# Side-chain swaps in a nanobody against an AraC-type domain

A tryptophan lies on a strand of the target, in a site it shares with other aromatic rings and a glutamate. The target is an AraC-type arabinose-binding/dimerisation domain-containing protein from Dikarya, and the binder is a nanobody.

Target sequence: MSSKDAEKQVRSWGFSHVFTWTDSPNYHYNPHRHDGMTTHLILSGELTVSYPEDDPDRKETLGPGARFDVPAGKVHEVWVGKEGCTYVIGE

Starting nanobody: QVQLVESGGGLVQAGGSLRLSCAASGFTFGPFIMAWFRRAPGKEREFVAYIEWINEKTEYTDSVKGRFTISRDHAKNTVSLQMNSLRPEDTAVYYCAKILSNPNYPKEYWGQGTRVTVSA

Computed backbone of the complex, before any changes:
Amino acid sequence: MSSKDAEKQVRSWGFSHVFTWTDSPNYHYNPHRHDGMTTHLILSGELTVSYPEDDPDRKETLGPGARFDVPAGKVHEVWVGKEGCTYVIGE
Amino acid sequence: QVQLVESGGGLVQAGGSLRLSCAASGFTFGPFIMAWFRRAPGKEREFVAYIEWINEKTEYTDSVKGRFTISRDHAKNTVSLQMNSLRPEDTAVYYCAKILSNPNYPKEYWGQGTRVTVSA
Repeated sequence: MSSKDAEKQVRSWGFSHVFTWTDSPNYHYNPHRHDGMTTHLILSGELTVSYPEDDPDRKETLGPGARFDVPAGKVHEVWVGKEGCTYVIGE
Repeated sequence: QVQLVESGGGLVQAGGSLRLSCAASGFTFGPFIMAWFRRAPGKEREFVAYIEWINEKTEYTDSVKGRFTISRDHAKNTVSLQMNSLRPEDTAVYYCAKILSNPNYPKEYWGQGTRVTVSA
């Protein structure tokens, strides 16, 4: 799926600000939160996600085609896979 | 719509300080970078500093290290540049940028700039 097609798909889910992002291998996002709900549609590579407020020991690795949503205000932590990750973000 | 409005420029003597501010509108989340660039008369625009919005990792061009500090205020959706120990060579129009890097078609948003003049 091209990034243009994926962005159209994410917009069709109701997100008004949509963009494609590529992270370098092994990049680490510290625990953080956003004011609004966000969605993530993975195009290539992997992201591993944890929700420390729920279960800090549970991590889920998501690959191409996976979507994950983070509710407004929910703390999450993200690790980018060893080959990097390209994904579409919607807010 | 993303709009960036810089403020805080002006005339200052060498050795003085200024604080630039950039108010952003539009989306407030994501793995984007806020940056300052500057363009001196007759020169190309050059990188000054950036901050990663989520992790707050910063980088500076060598000539401003130790003198300039970039910071963000998530609640106000602003990025600031504290400029200390100013030199005449810091004279330039300073531009704020929001950068959503993407290998195929990067998206960049730019402010209109704020002028900084440092007199000897």

Every structure and outcome here is computed, with nothing measured in a laboratory. Each candidate carries one swap in the nanobody and is compared with the reference, the best design so far. Numbering is sequential along each chain and follows no antibody scheme.

## p.Ser101Leu

Problem: Would adopting p.Ser101Leu improve predicted binding?

Solution: No, it is a setback. Ser101 in CDR3 only grazes target Thr20, Trp21 and Thr22. With leucine, the nanobody cannot be placed reliably, so contacts offer no explanation.

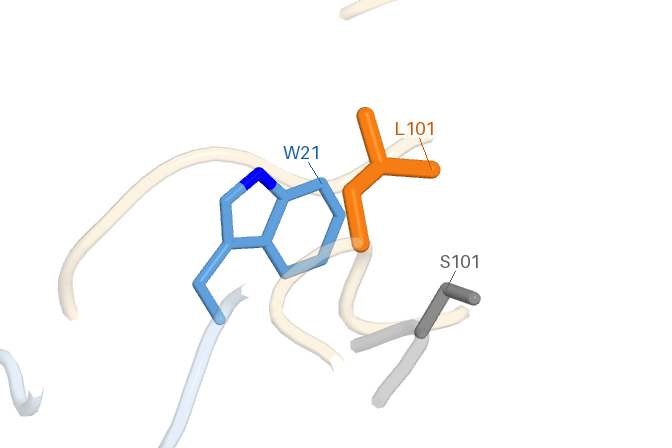
p.Ser101Leu near target Trp21, with the old side chain gray, the new one orange and the target blue. In every panel, a dashed line is a polar contact in that particular model; the discussion ignores those that don't recur across predictions.

## p.Glu52Tyr

Problem: Is p.Glu52Tyr predicted to bind worse than the reference?

Solution: Yes, it is worse. Glu52 in CDR2 rests against target Tyr27 and hydrogen-bonds to it. The candidate has no dependable pose; perhaps a bulky ring cannot replace the carboxylate in that bond.

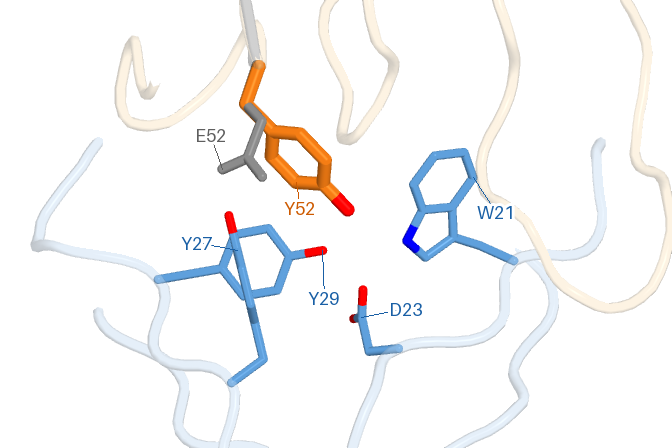
p.Glu52Tyr with target Trp21, Asp23, Tyr27 and Tyr29.

## p.Ser101Thr

Problem: Compared with the reference, does p.Ser101Thr improve modelled binding?

Solution: Yes, it improves, and this candidate becomes the reference. Serine's light touch gives way to no lasting contact, but the pose shifts. The backbones of binder Thr28 and Phe29 gain hydrogen bonds to target Glu91, and binder framework His74 gains one to the backbone of target Arg33. Binder Phe29 loses its packing against target His34 and Glu91. Threonine's short, branched side chain may shape CDR3 in a way leucine does not.

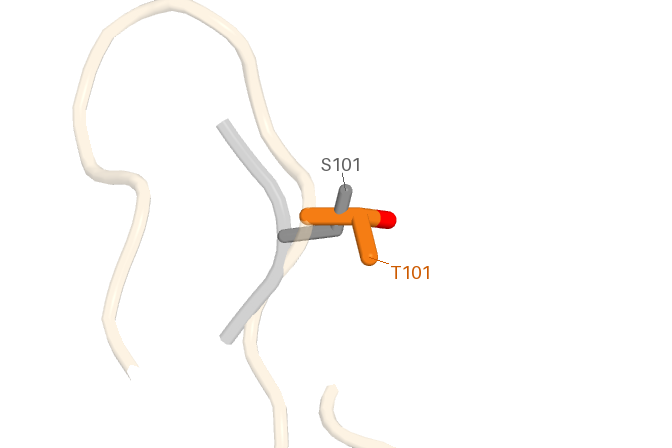
p.Ser101Thr, with no target residue close enough to draw.

## p.Asn102Thr

Problem: Would p.Asn102Thr be a predicted advance on the reference?

Solution: No, it is a step back. Asn102 in CDR3 lies against target Trp21 and hydrogen-bonds to the backbone of target Thr22. Threonine may be too short for that bond, though the candidate's pose is too uncertain to tell.

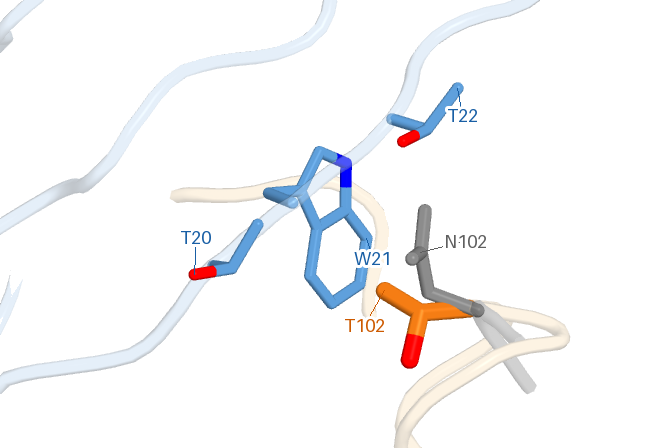
p.Asn102Thr with target Thr20, Trp21 and Thr22.

## p.Phe27Met

Problem: Is p.Phe27Met expected to weaken binding?

Solution: Yes, greatly. Phe27 in CDR1 contacts target His17, Phe19 and Glu91. Flexible methionine yields no trustworthy pose, leaving the large loss unexplained.

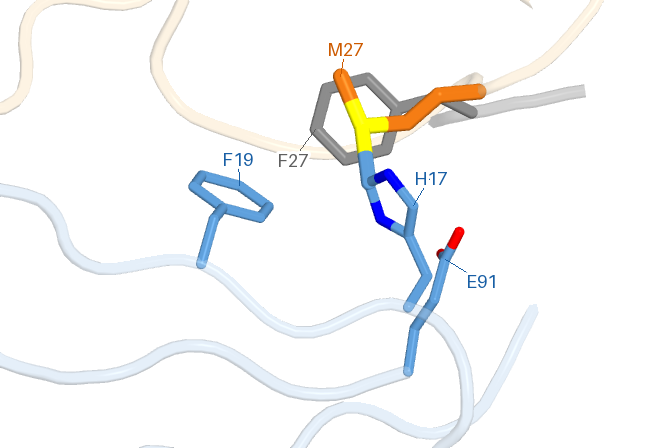
p.Phe27Met with target His17, Phe19 and Glu91.

## p.Leu100Phe

Problem: Does predicted binding improve with p.Leu100Phe?

Solution: Yes, by a large margin, and the swap joins p.Ser101Thr in the reference. At this CDR3 position, both leucine and phenylalanine sit against target Trp21. A broad aromatic ring plausibly fits the flat indole better than a branched aliphatic chain does.

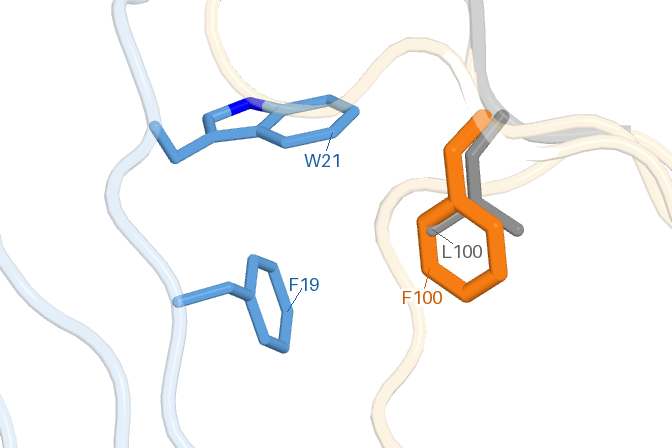
p.Leu100Phe with target Phe19 and Trp21.

## p.Phe27Gln

Problem: Would adopting p.Phe27Gln improve modelled binding?

Solution: No, it is a lateral change, and the reference stays. Binder Phe27 now rests on target His17 and Glu91, whereas glutamine only brushes Glu91. Hydrogen bonds from binder Thr28 to target Glu91 and binder Asn55 to target Asn30 disappear, as does binder Phe29's contact with target Ile89. These contacts appear dispensable here.

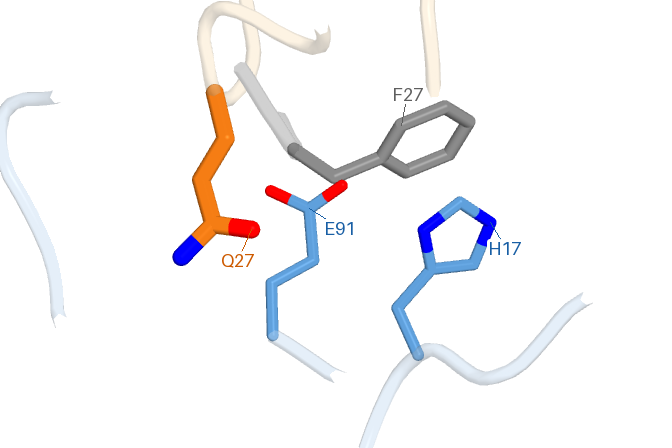
p.Phe27Gln with target His17 and Glu91.

## p.Phe29Thr

Problem: Is p.Phe29Thr a worse predicted binder than the reference?

Solution: No, it is about equivalent, and is not kept. Phe29 in CDR1 touches target Phe19, His34, Thr38, Ile89 and Glu91. Threonine gives up Phe19 and Ile89, but keeps the backbone hydrogen bond to Glu91 and adds one from its hydroxyl. The polar gain may offset the hydrophobic loss.

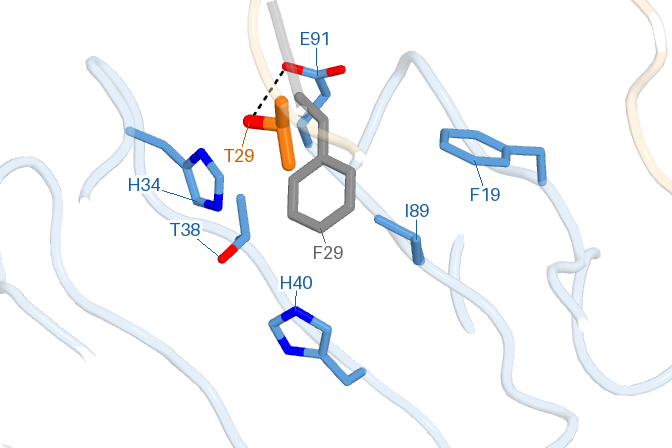
p.Phe29Thr with target Phe19, His34, Thr38, His40, Ile89 and Glu91.

## p.Pro31Met

Problem: Compared with the reference, does p.Pro31Met improve computed binding?

Solution: No, it declines sharply. Pro31 in CDR1 sits against target Trp21. Methionine keeps that contact and reaches target Tyr27, but binder Thr28 and Phe29 both lose their backbone bonds to target Glu91. Proline's rigid ring may hold the loop in a favorable shape.

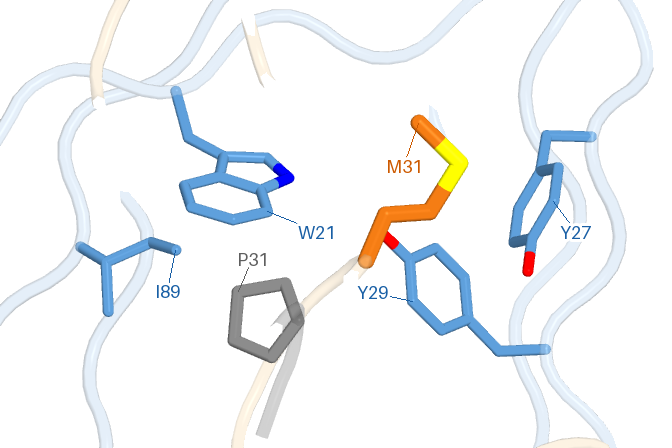
p.Pro31Met with target Trp21, Tyr27, Tyr29 and Ile89.

## p.Phe27His

Problem: Would switching to p.Phe27His strengthen predicted binding?

Solution: No, it is a sideways move, so phenylalanine stays. Histidine only skims target His17 and Glu91, where phenylalanine packs. As with glutamine, the bonds from binder Thr28 to target Glu91 and binder Asn55 to target Asn30 go at little apparent cost.

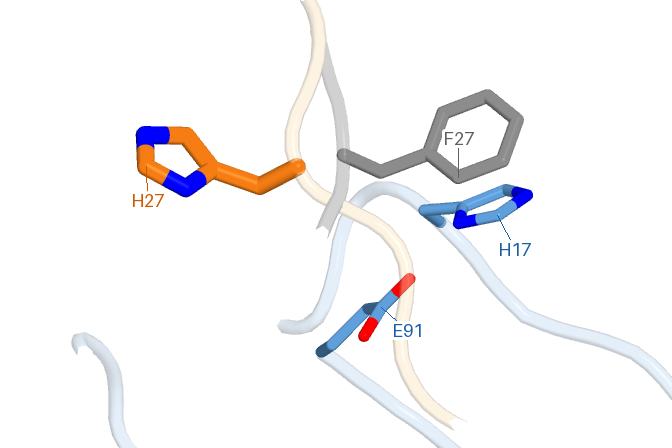
p.Phe27His with target His17 and Glu91.

## p.Tyr105Arg

Problem: Is p.Tyr105Arg predicted to bind worse than the reference?

Solution: Yes, far worse. Tyr105 in CDR3 hydrogen-bonds to target His17 and nestles against target Phe19 and Trp21. Arginine holds no stable contact, and binder Thr28 and Asn55 lose their bonds to target Glu91 and the Asn30 side chain, respectively. A flexible, charged chain seems a poor substitute on this aromatic patch.

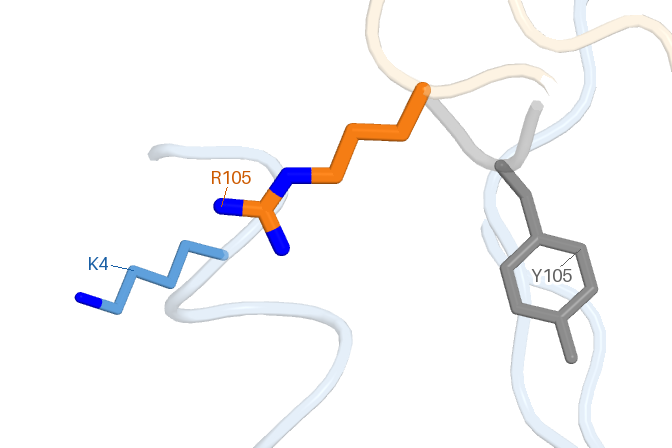
p.Tyr105Arg with target Lys4.

## p.Tyr105Phe

Problem: Does modelled binding improve with p.Tyr105Phe?

Solution: No, it declines. Without its hydroxyl, the ring keeps target Phe19 but loses the bond to target His17 and the contact with target Trp21. Binder Asn55 also loosens its hold on target Asn30. The hydroxyl probably helps position the ring.

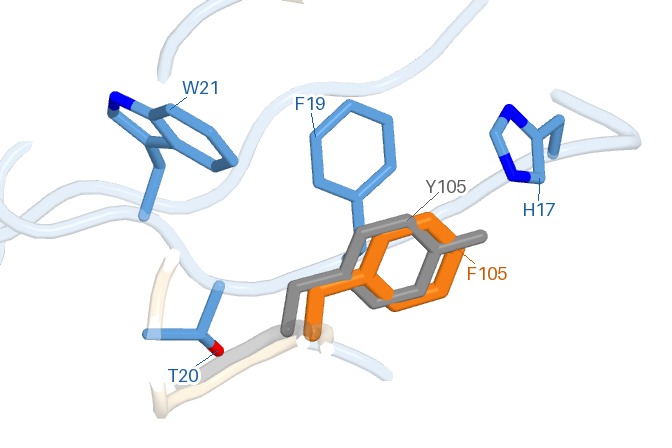
p.Tyr105Phe with target His17, Phe19, Thr20 and Trp21.

## p.Phe27Thr

Problem: Would p.Phe27Thr be a predicted advance on the reference?

Solution: No, it is roughly level, and is not adopted. Threonine gives up the ring's contacts with target His17 and Glu91, while binder Tyr105 gains packing against His17. The losses elsewhere match those with glutamine, again suggesting that binder position 27 needs no ring.

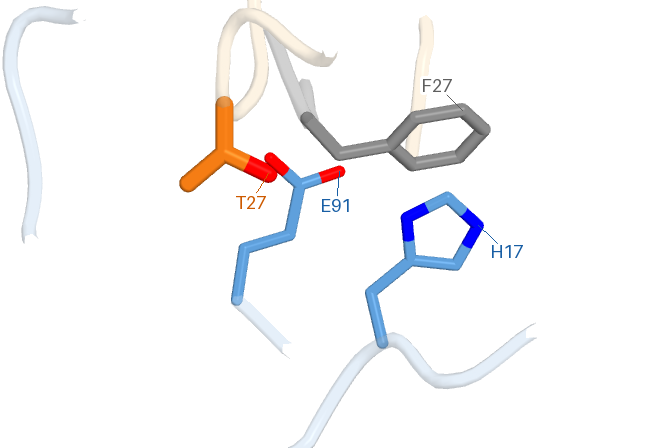
p.Phe27Thr with target His17 and Glu91.

## p.Phe27Ser

Problem: Is p.Phe27Ser expected to weaken binding?

Solution: Yes, it is worse. Serine trades the ring's packing for a hydrogen bond to target Glu91, but binder Thr28 and Phe29 both lose their backbone bonds to that glutamate. Glutamine, histidine and threonine all preserve the Phe29 bond, which may explain the difference.

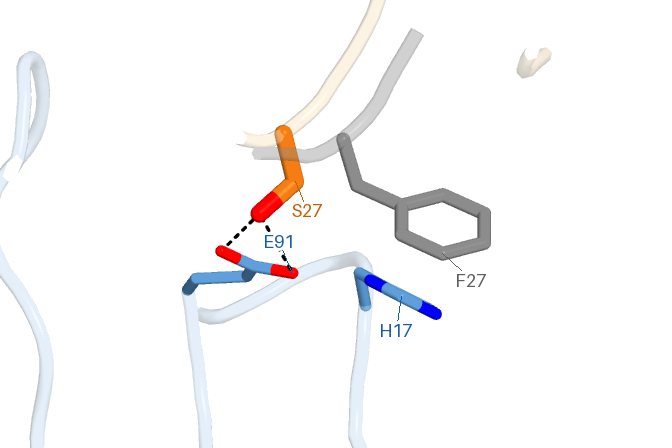
p.Phe27Ser with target His17 and Glu91.

## p.Pro106Asn

Problem: Compared with the reference, does p.Pro106Asn improve predicted binding?

Solution: Yes, it improves, and this candidate becomes the reference. Neither residue at this CDR3 position steadily touches the target, yet binder Pro31 and Phe100 both gain contact with target Phe19. Removing proline's constraint may let the loop settle more snugly.

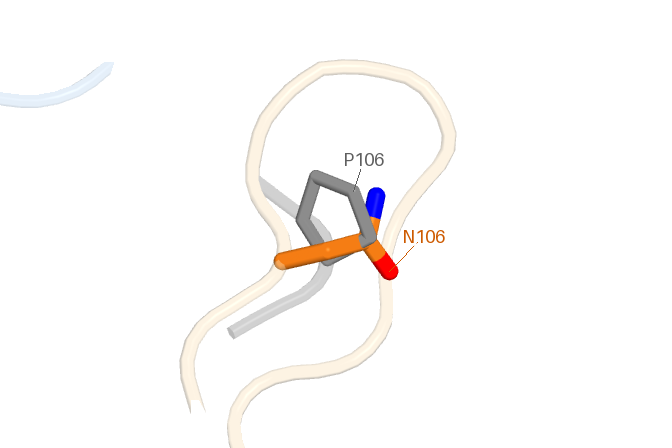
p.Pro106Asn, with no target residue close enough to draw.

## p.Pro31Tyr

Problem: Would adopting p.Pro31Tyr improve computed binding?

Solution: No, it is a setback. Binder Pro31 now lies against target Phe19 and Trp21. Tyrosine keeps Trp21 and reaches target Tyr27 and Tyr29, but both it and binder Phe100 lose Phe19. The added aromatic contacts apparently fail to compensate.

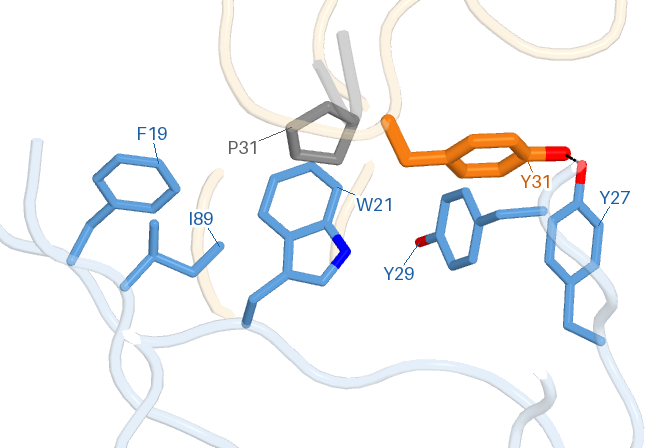
p.Pro31Tyr with target Phe19, Trp21, Tyr27, Tyr29 and Ile89.

## p.Pro31Ser

Problem: Is p.Pro31Ser a worse predicted binder than the reference?

Solution: Yes, it is worse. Serine touches target Trp21 and Tyr29 and hydrogen-bonds to target Tyr27. Target Phe19 loses binder residues 31 and 100 while gaining binder Phe27. Binder Asn104 gains a bond to the backbone of target Thr22, but binder Tyr105 loses its bond to target His17. Since small and large replacements both suffer, proline's shape probably matters more than size alone.

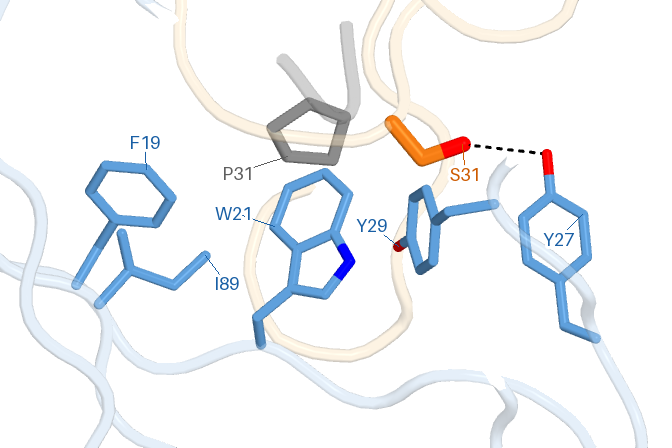
p.Pro31Ser with target Phe19, Trp21, Tyr27, Tyr29 and Ile89.

## p.Tyr105Asn

Problem: Does modelled binding improve with p.Tyr105Asn?

Solution: No, it falls steeply. Asparagine still touches target Phe19 and Trp21, and binder Pro31 gains target Ile89, but the hydrogen bond to target His17 is gone. Every replacement for binder Tyr105 loses that bond, and phenylalanine costs least, suggesting that ring and hydroxyl both contribute.

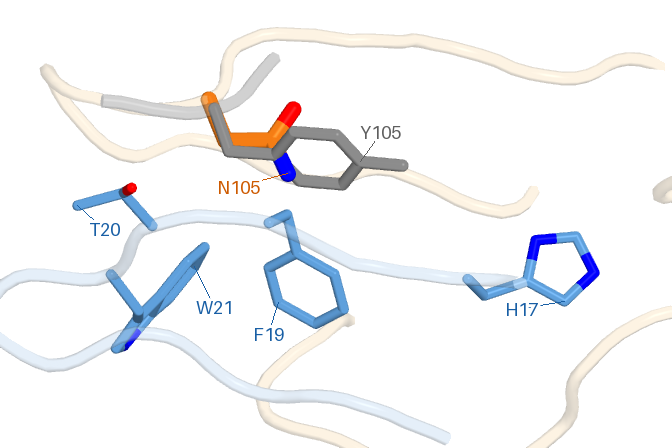
p.Tyr105Asn with target His17, Phe19, Thr20 and Trp21.

## The design with p.Leu100Phe, p.Ser101Thr and p.Pro106Asn

The best design carries these three CDR3 swaps. Its interface is modelled with confidence, and it is predicted to bind far better than the starting nanobody.

Final sequence: QVQLVESGGGLVQAGGSLRLSCAASGFTFGPFIMAWFRRAPGKEREFVAYIEWINEKTEYTDSVKGRFTISRDHAKNTVSLQMNSLRPEDTAVYYCAKIFTNPNYNKEYWGQGTRVTVSA

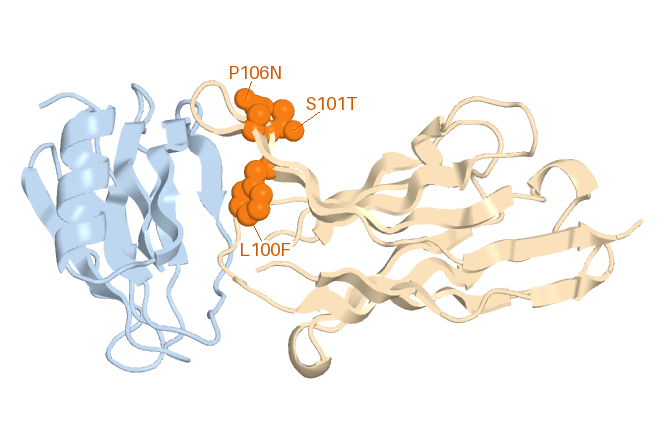
The final complex, with the target pale blue, the binder pale orange and the swapped side chains as orange spheres.

## What this target wants

The predictions favor aromatic side chains over target Phe19 and Trp21: phenylalanine at binder position 100, and tyrosine at 105, whose hydroxyl also reaches target His17. Nearby, binder Thr101 and Asn106 seem to help indirectly.

In CDR1, they favor proline at 31 and a backbone hydrogen bond from position 29 to target Glu91. Side chains are more negotiable at binder 29, which accepts phenylalanine or threonine, and at 27, which accepts phenylalanine, glutamine, histidine or threonine. They also favor keeping polar partners: binder Glu52 for target Tyr27, and binder Asn102 for the backbone of target Thr22.

The predictions disfavor replacing binder Pro31 or Tyr105, as well as methionine or serine at 27, tyrosine at 52, leucine at 101 and threonine at 102. New contacts appear to be a poor trade when they disturb the aromatic packing or cost both backbone bonds to target Glu91.